Designing a minibinder for the Sm domain of Lsm4

An exposed β-strand poses a mixed chemical problem: its backbone offers hydrogen bonds that demand precise alignment, while the side chains around it range from oily to charged. The target here presents such a site. It is the Sm domain of Lsm4, an LSM complex subunit from Schizosaccharomyces pombe.

Target sequence: LPLTLLNATQGRPILVELKNGETFNGHLENCDNYMNLTLREVIRTMPDGDKFFRLPECYIRGNNIKYLRIQDEV

Starting binder, 84 residues: NNGGINLEIDLDNPTKEEMKKFMKYMEKYLDYAEKKLGYDDEDIVYAREVLGKLIGEKLSDKEEKELFQRLIVLFLKILAKLSQ

Predicted structure:
């Protein structure tokens, strides 16, 4: 199933906000039992929203995650 | 189509309202995930068990938070599979 079709119907990228206020919007590649995440094609946004960075991949430790934001249609 | 669900969940201190909204979302999400991954997917099976306990059992606040955290992890594990 192409990723584009999944995004169009059910599988939009995940958005997480860390306890320091940074946000990460990207495609979830892996999640372990401790909520440690590997994301791909990530847009990292600084807490005040003034700057963003594109990362090909990033690893997020679960204990740093404050909010999970779901903006998907089911 | 009337737009998506907009839900923000505080993972350390979810409110009852946040948990209820996510559990309703998770029911629909699991129906979709079963069509893609199969009824016997181990994370889906476990997610339905956890969801059933959250809906149907009297739980202490501590038990409820622990199971809810488990449900979030299962949601993300399933999402990772669907995103391959």
């Amino acid at each position: 199933l192409p990723l584009t079709l999944l995004n169009a119907t059910q599988g939009r990228p995940i958005l997480v906000e860390l306890k320091n206020g940074e946000t990460f919007n990207g495609h979830l590649e892996n999640c372990d039992n401790y909520m440690n995440l590997t994301l791909r094609e990530v847009i990292r946004t600084m807490p005040d929203g003034d700057k963003f960075f594109r990362l090909p991949e990033c690893y997020i430790r679960g204990n740093n995650i404050k909010y999970l934001r779901i903006q998907d249609e089911v | 189509n009337n737009g998506g669900i907009n839900l923000e969940i505080d993972l350390d201190n979810p409110t009852k309202e946040e948990m209820k909204k996510f559990m309703k979302y998770m029911e629909k999400y699991l129906d979709y995930a079963e069509k893609k991954l199969g009824y016997d997917d181990e994370d889906i099976v476990y997610a339905r068990e956890v969801l059933g306990k959250l809906i149907g059992e009297k739980l202490s606040d501590k038990e409820e938070k622990e199971l809810f955290q488990r449900l979030i992890v299962l949601f993300l594990k399933i999402l990772a599979k669907l995103s391959q």

All structures and effects described here are computed, and none has been confirmed by experiment.

In the starting model, the binder's first strand and its flanking loops pair with the target's backbone from Lys66 to Asp72, while its third helix lies across target Leu28, Cys31 and Met35. Every substitution is in the binder, and each mutant is made from and compared with the current lead, initially the starting design.

1. Are Gly3Asn and Leu76Pro harmful or helpful to the complex? Very harmful, by prediction, and the lead is unchanged. Binder Gly3 only grazes target Glu73, but Leu76, in the third helix, rests against target Leu28, Cys31 and Met35. The mutant cannot be placed reliably on the target. Proline lacks the backbone NH that a helix needs, making it the likelier cause, although the two substitutions are not separated.

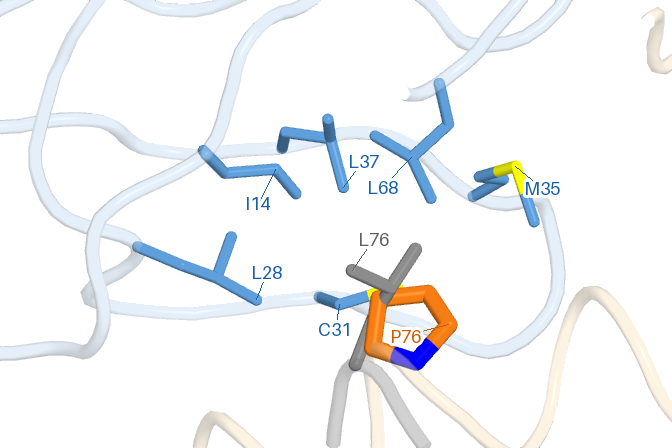
Leu76Pro, with the old side chain in gray, the new one in orange and target residues, including Leu28, Cys31 and Met35, in blue. The close-ups each come from a single predicted structure, whose polar contacts are dashed; only those that persist from model to model count as bonds in the text.

2. What do Glu8Ile and Lys77Glu do to the predicted strength of the complex? Nothing notable, so neither is kept. On the binder strand, Ile8 still lies against target Tyr67 and Arg69 but cannot form glutamate's salt bridge to Arg69. On the helix, Glu77 keeps lysine's contact with target Cys31 and loses its hydrogen bond to Asn33. Neither polar link seems essential, though a new hydrogen bond from binder Asn6 to target Arg69 may compensate.

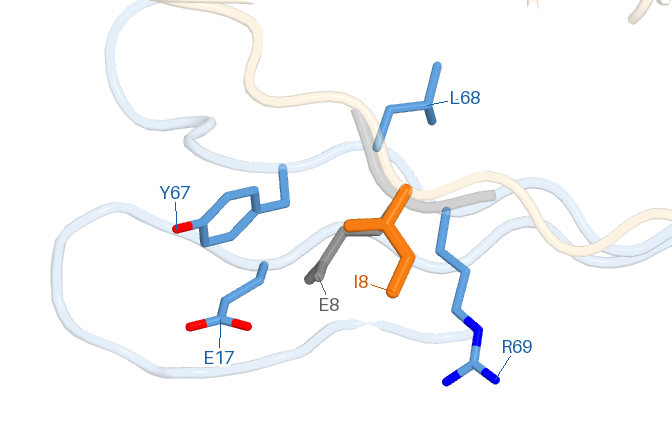
Glu8Ile beside target Tyr67 and Arg69.

3. Do Glu8Met and Leu76Val bring about stronger binding than that of the current lead? No, modelled binding is about level, and both are dropped. Binder Met8 retains contact with target Tyr67 and Arg69 without the salt bridge. Binder Val76 still meets target Cys31 and Met35 and exchanges Leu28 for Ile14, suggesting that this patch can accept a smaller hydrophobic side chain.

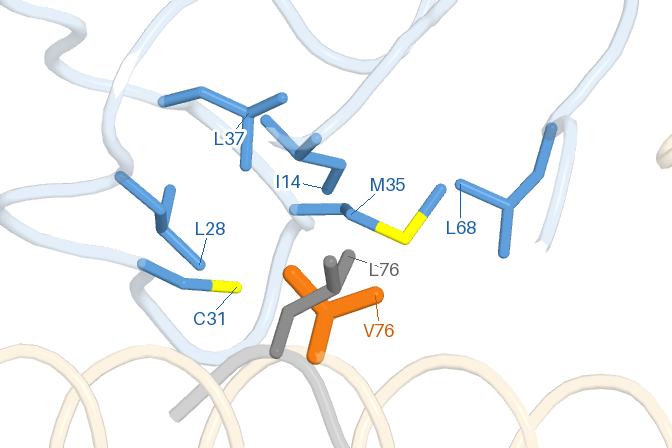
Leu76Val among target Ile14, Leu28, Cys31 and Met35.

4. Does Asn6Tyr harm or help the complex? Neither; it is predicted to be roughly neutral and is set aside. On the binder strand, asparagine merely brushes target Ile70 and Gln71, whereas the larger tyrosine settles against Gln71. Losses elsewhere, including the salt bridge from binder Asp10 to target Lys66, may offset the added contact.

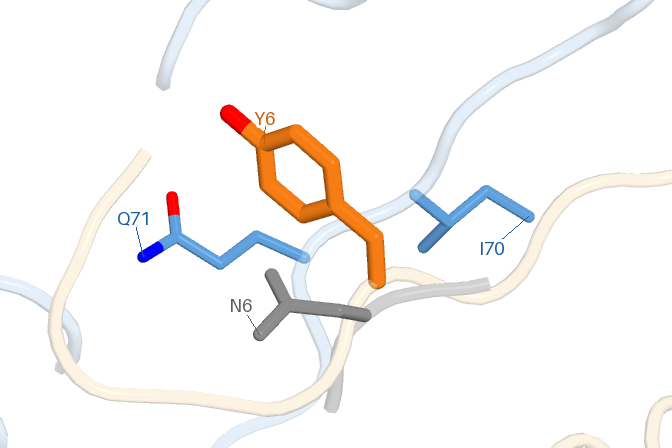
Asn6Tyr near target Ile70 and Gln71.

5. What does Ile5Glu do to the strength of the complex? It probably weakens it in the prediction, so the lead stands. Either residue in this binder loop makes a backbone hydrogen bond with target Asp72, but glutamate also brings a negative charge close to that aspartate. Repulsion is a plausible cost, as is the loss of the salt bridge between binder Asp10 and target Lys66.

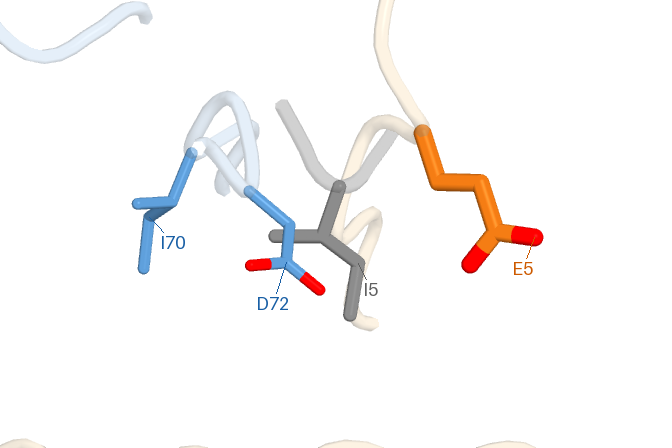
Ile5Glu with target Ile70 and Asp72.

6. Does Ile9Tyr give stronger binding than the current lead? No, predicted binding weakens greatly, and isoleucine stays. Binder Ile9 pairs its backbone with target Leu68, while tyrosine only skims target Lys66 and Tyr67. Binder Leu7 switches its backbone partner from target Ile70 to Leu68, and binder Ile5 loses its bond to target Asp72. The bulky ring apparently cannot fit the original arrangement and pushes the strand out of register.

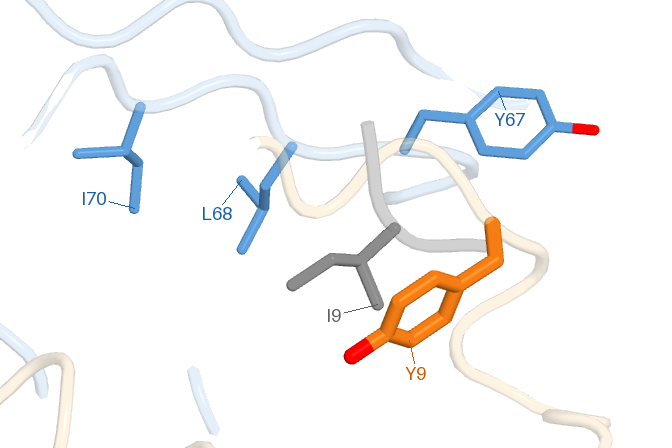
Ile9Tyr alongside target Tyr67, Leu68 and Ile70.

7. Are Ile5Glu and Glu8Thr together harmful or helpful? Helpful, the prediction says, and this mutant becomes the current lead. Binder Glu5 preserves the backbone bond to target Asp72. Binder Thr8 gives up the salt bridge but still lies against target Tyr67 and Arg69, and binder Leu11 gains packing with target Lys66. Ile5Glu alone is probably unfavorable, which points to threonine, a branched residue well suited to strands. Yet isoleucine also suits strands and brings no gain in mutant 2, so threonine's small polar side chain, or this particular combination, may matter.

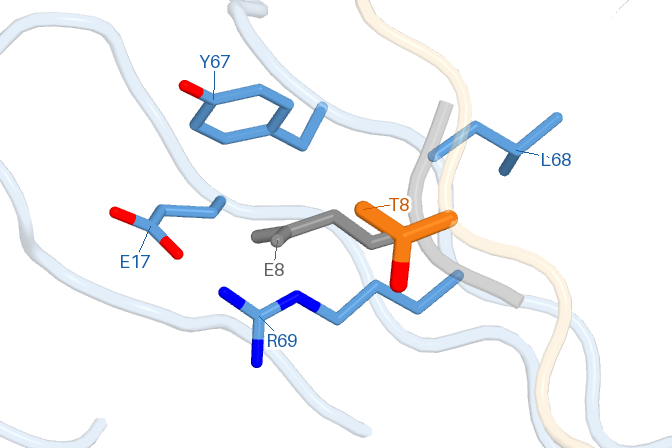
Glu8Thr with target Glu17, Tyr67, Leu68 and Arg69.

8. How do Leu76Thr and Lys77Val affect the strength of the complex? They weaken it sharply in the model and are discarded. Binder Thr76 touches target Cys31 and Met35 but no longer Leu28, while binder Val77 meets target Cys31 and Asp32 and loses the hydrogen bond to Asn33. The binder shifts, and its Thr8 leaves target Tyr67 and Arg69. Since similarly sized valine is tolerated at position 76, a hydroxyl in an oily patch is a reasonable suspect. Two side chains that branch next to the backbone may also strain the helix.

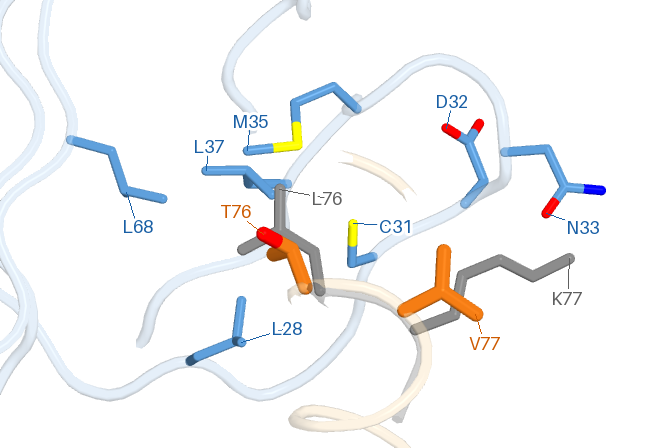
Leu76Thr and Lys77Val facing target Leu28, Cys31, Asp32, Asn33 and Met35.

9. Do Gly3Leu and Asn6Arg produce stronger binding than the current lead? No, expected binding is much the same, and neither is carried forward. Binder Leu3 reaches target Val74, where glycine has no steady partner. Binder Arg6 replaces a glancing contact with packing against target Arg69, but this puts two positive charges together. That repulsion, and the loss of helix contacts with target Leu68, may cancel the gains.

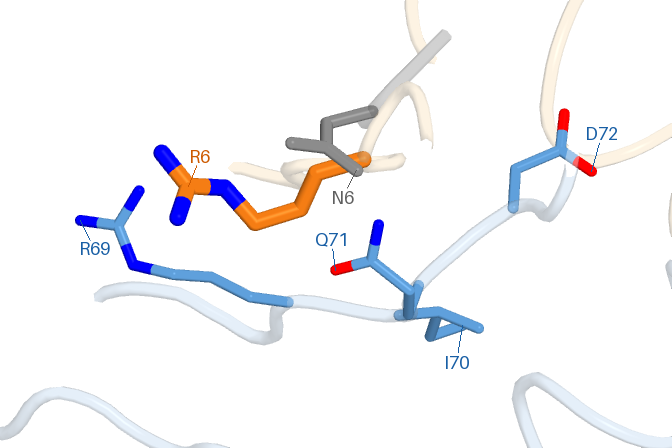
Asn6Arg near target Arg69, Ile70, Gln71 and Asp72.

10. Do Asn6Asp and Leu11Ile harm or help the complex? They are predicted to help slightly, and both enter the lead. Binder Asp6, like the asparagine before it, hardly meets the target. In the loop after the binder strand, Ile11 keeps the backbone bond to target Lys66 and the packing with Ile65 and Lys66, and adds Met35. Isoleucine's shape may suit this hydrophobic corner, although binder Ile72 and Phe75 lose contact with target Leu68, and neither substitution is tested alone.

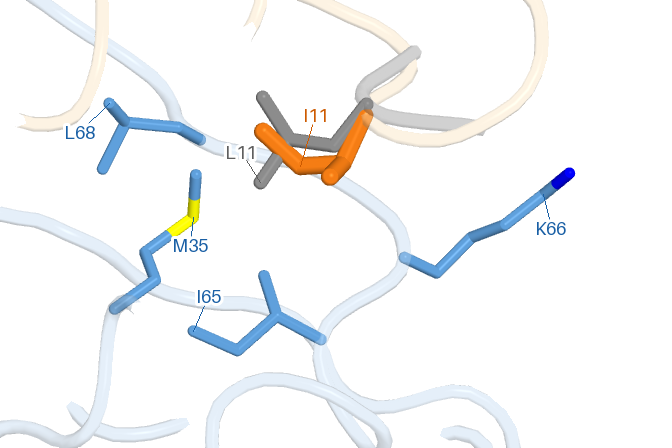
Leu11Ile among target Met35, Ile65, Lys66 and Leu68.

11. What does Ser83Asn do to the computed strength of the complex? It strengthens it slightly and joins the lead. Near the end of the binder's third helix, serine scarcely reaches target Leu28. Asparagine forms hydrogen bonds to the backbone of target Arg12 and Leu28, so its longer amide side chain probably spans a gap that serine cannot.

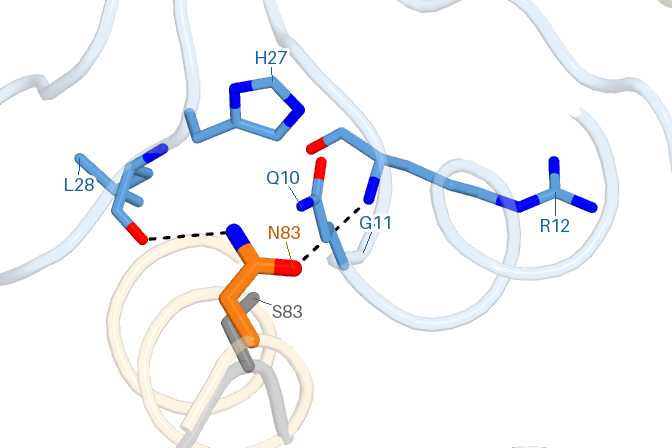
Ser83Asn with target Arg12, His27 and Leu28.

12. Does Phe75Tyr bring about stronger binding than that of the current lead? No, the two are predicted to bind about equally, and phenylalanine stays. Either ring extends from the binder helix to target Ile70, and the added hydroxyl finds no evident partner. New contacts elsewhere, including those of binder Tyr32 with target Leu5 and Thr9, bring no clear benefit.

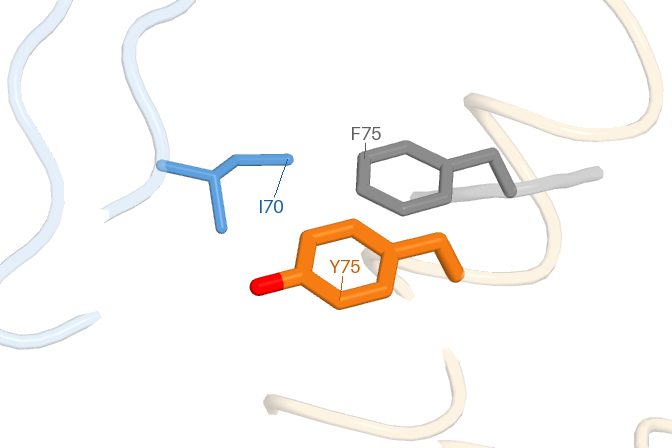
Phe75Tyr beside target Ile70.

13. Are Asn1Asp and Asp12Glu harmful or helpful? Neither; the modelled effect is roughly neutral, and the lead is unchanged. The binder's first residue, previously without a steady contact, forms a salt bridge with target Arg69, though a link from a flexible chain end may be worth little. At binder loop position 12, either acid pairs with target Lys19, suggesting some freedom in side-chain length.

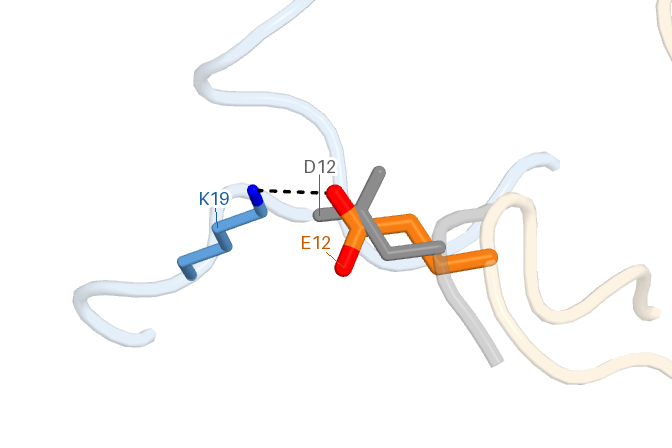
Asp12Glu next to target Lys19.

14. How does Asp10Asn change the strength of the complex? By prediction, hardly at all, so it is not kept. Removing this charge from the binder strand ends the salt bridge with target Lys66 but preserves contact with Tyr67. A new hydrogen bond from binder Thr8 to target Arg69 may compensate. The result suggests that losing this bridge is not enough to explain the declines in earlier mutants.

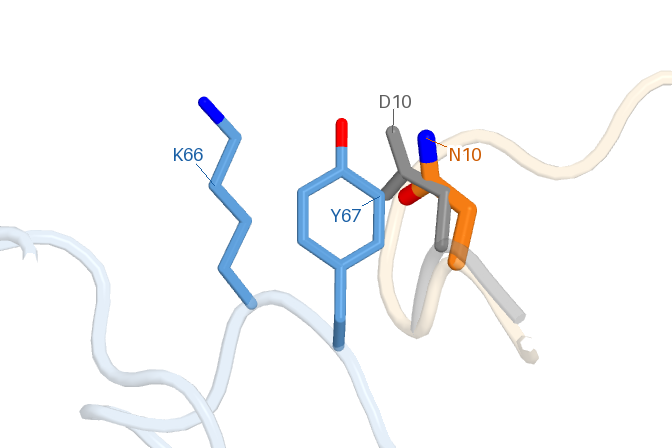
Asp10Asn with target Lys66 and Tyr67.

15. Do Leu7Ile and Ile72Val yield stronger binding than the current lead? No, computed binding roughly matches it, and neither is adopted. Binder Ile7 maintains the strand's backbone bond to target Ile70, and binder Val72 maintains the helix's contact with target Met35. Both substitutions conserve hydrophobic character, which probably explains why they are tolerated.

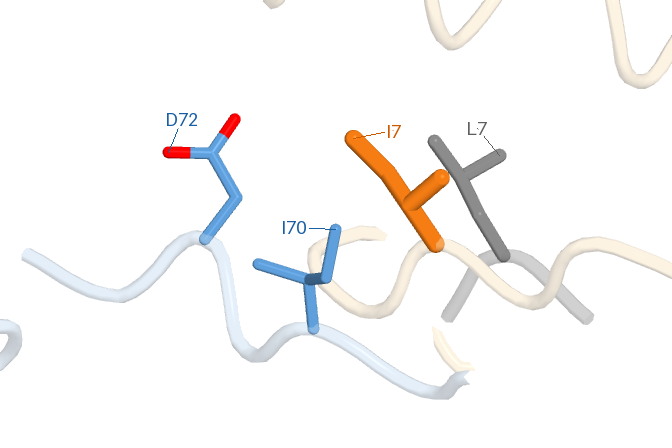
Leu7Ile near target Ile70 and Asp72.

The best design of the series is mutant 11, which carries Ile5Glu, Asn6Asp, Glu8Thr, Leu11Ile and Ser83Asn. Its predicted binding is far better than that of the starting design, and its interface is modelled with confidence.

Final sequence: NNGGEDLTIDIDNPTKEEMKKFMKYMEKYLDYAEKKLGYDDEDIVYAREVLGKLIGEKLSDKEEKELFQRLIVLFLKILAKLNQ

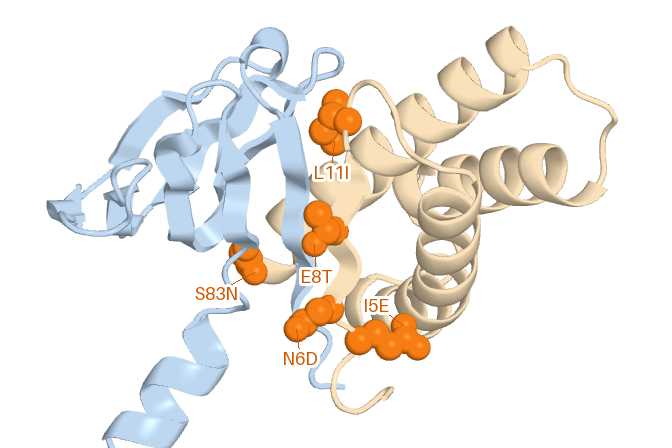
The whole final complex, with the target in pale blue, the binder in pale orange and the side chains that differ from the start as orange spheres.

What does this target want from a binder? The predictions favor a strand held in register, with binder positions 5, 7, 9 and 11 bonded to the backbone of target Asp72, Ile70, Leu68 and Lys66. They favor aliphatic side chains at binder positions 7, 9 and 11, and probably threonine at 8, against target Tyr67 and Arg69. Either acid serves at binder position 12, while the salt bridges from positions 8 and 10 appear dispensable.

On the binder's third helix, they favor hydrophobic residues at 72, 73, 76, 79 and 80 over the target's Leu28, Cys31 and Met35 patch, with leucine or valine at 76. An aromatic ring at binder position 75 covers target Ile70, and asparagine at 83 adds a small gain where it reaches the target's backbone. The predictions argue against tyrosine at binder position 9 and, from paired substitutions only, against proline or a polar residue such as threonine at 76. Like charges at close range deserve caution, although Glu5 shows that their effect can depend on neighboring substitutions.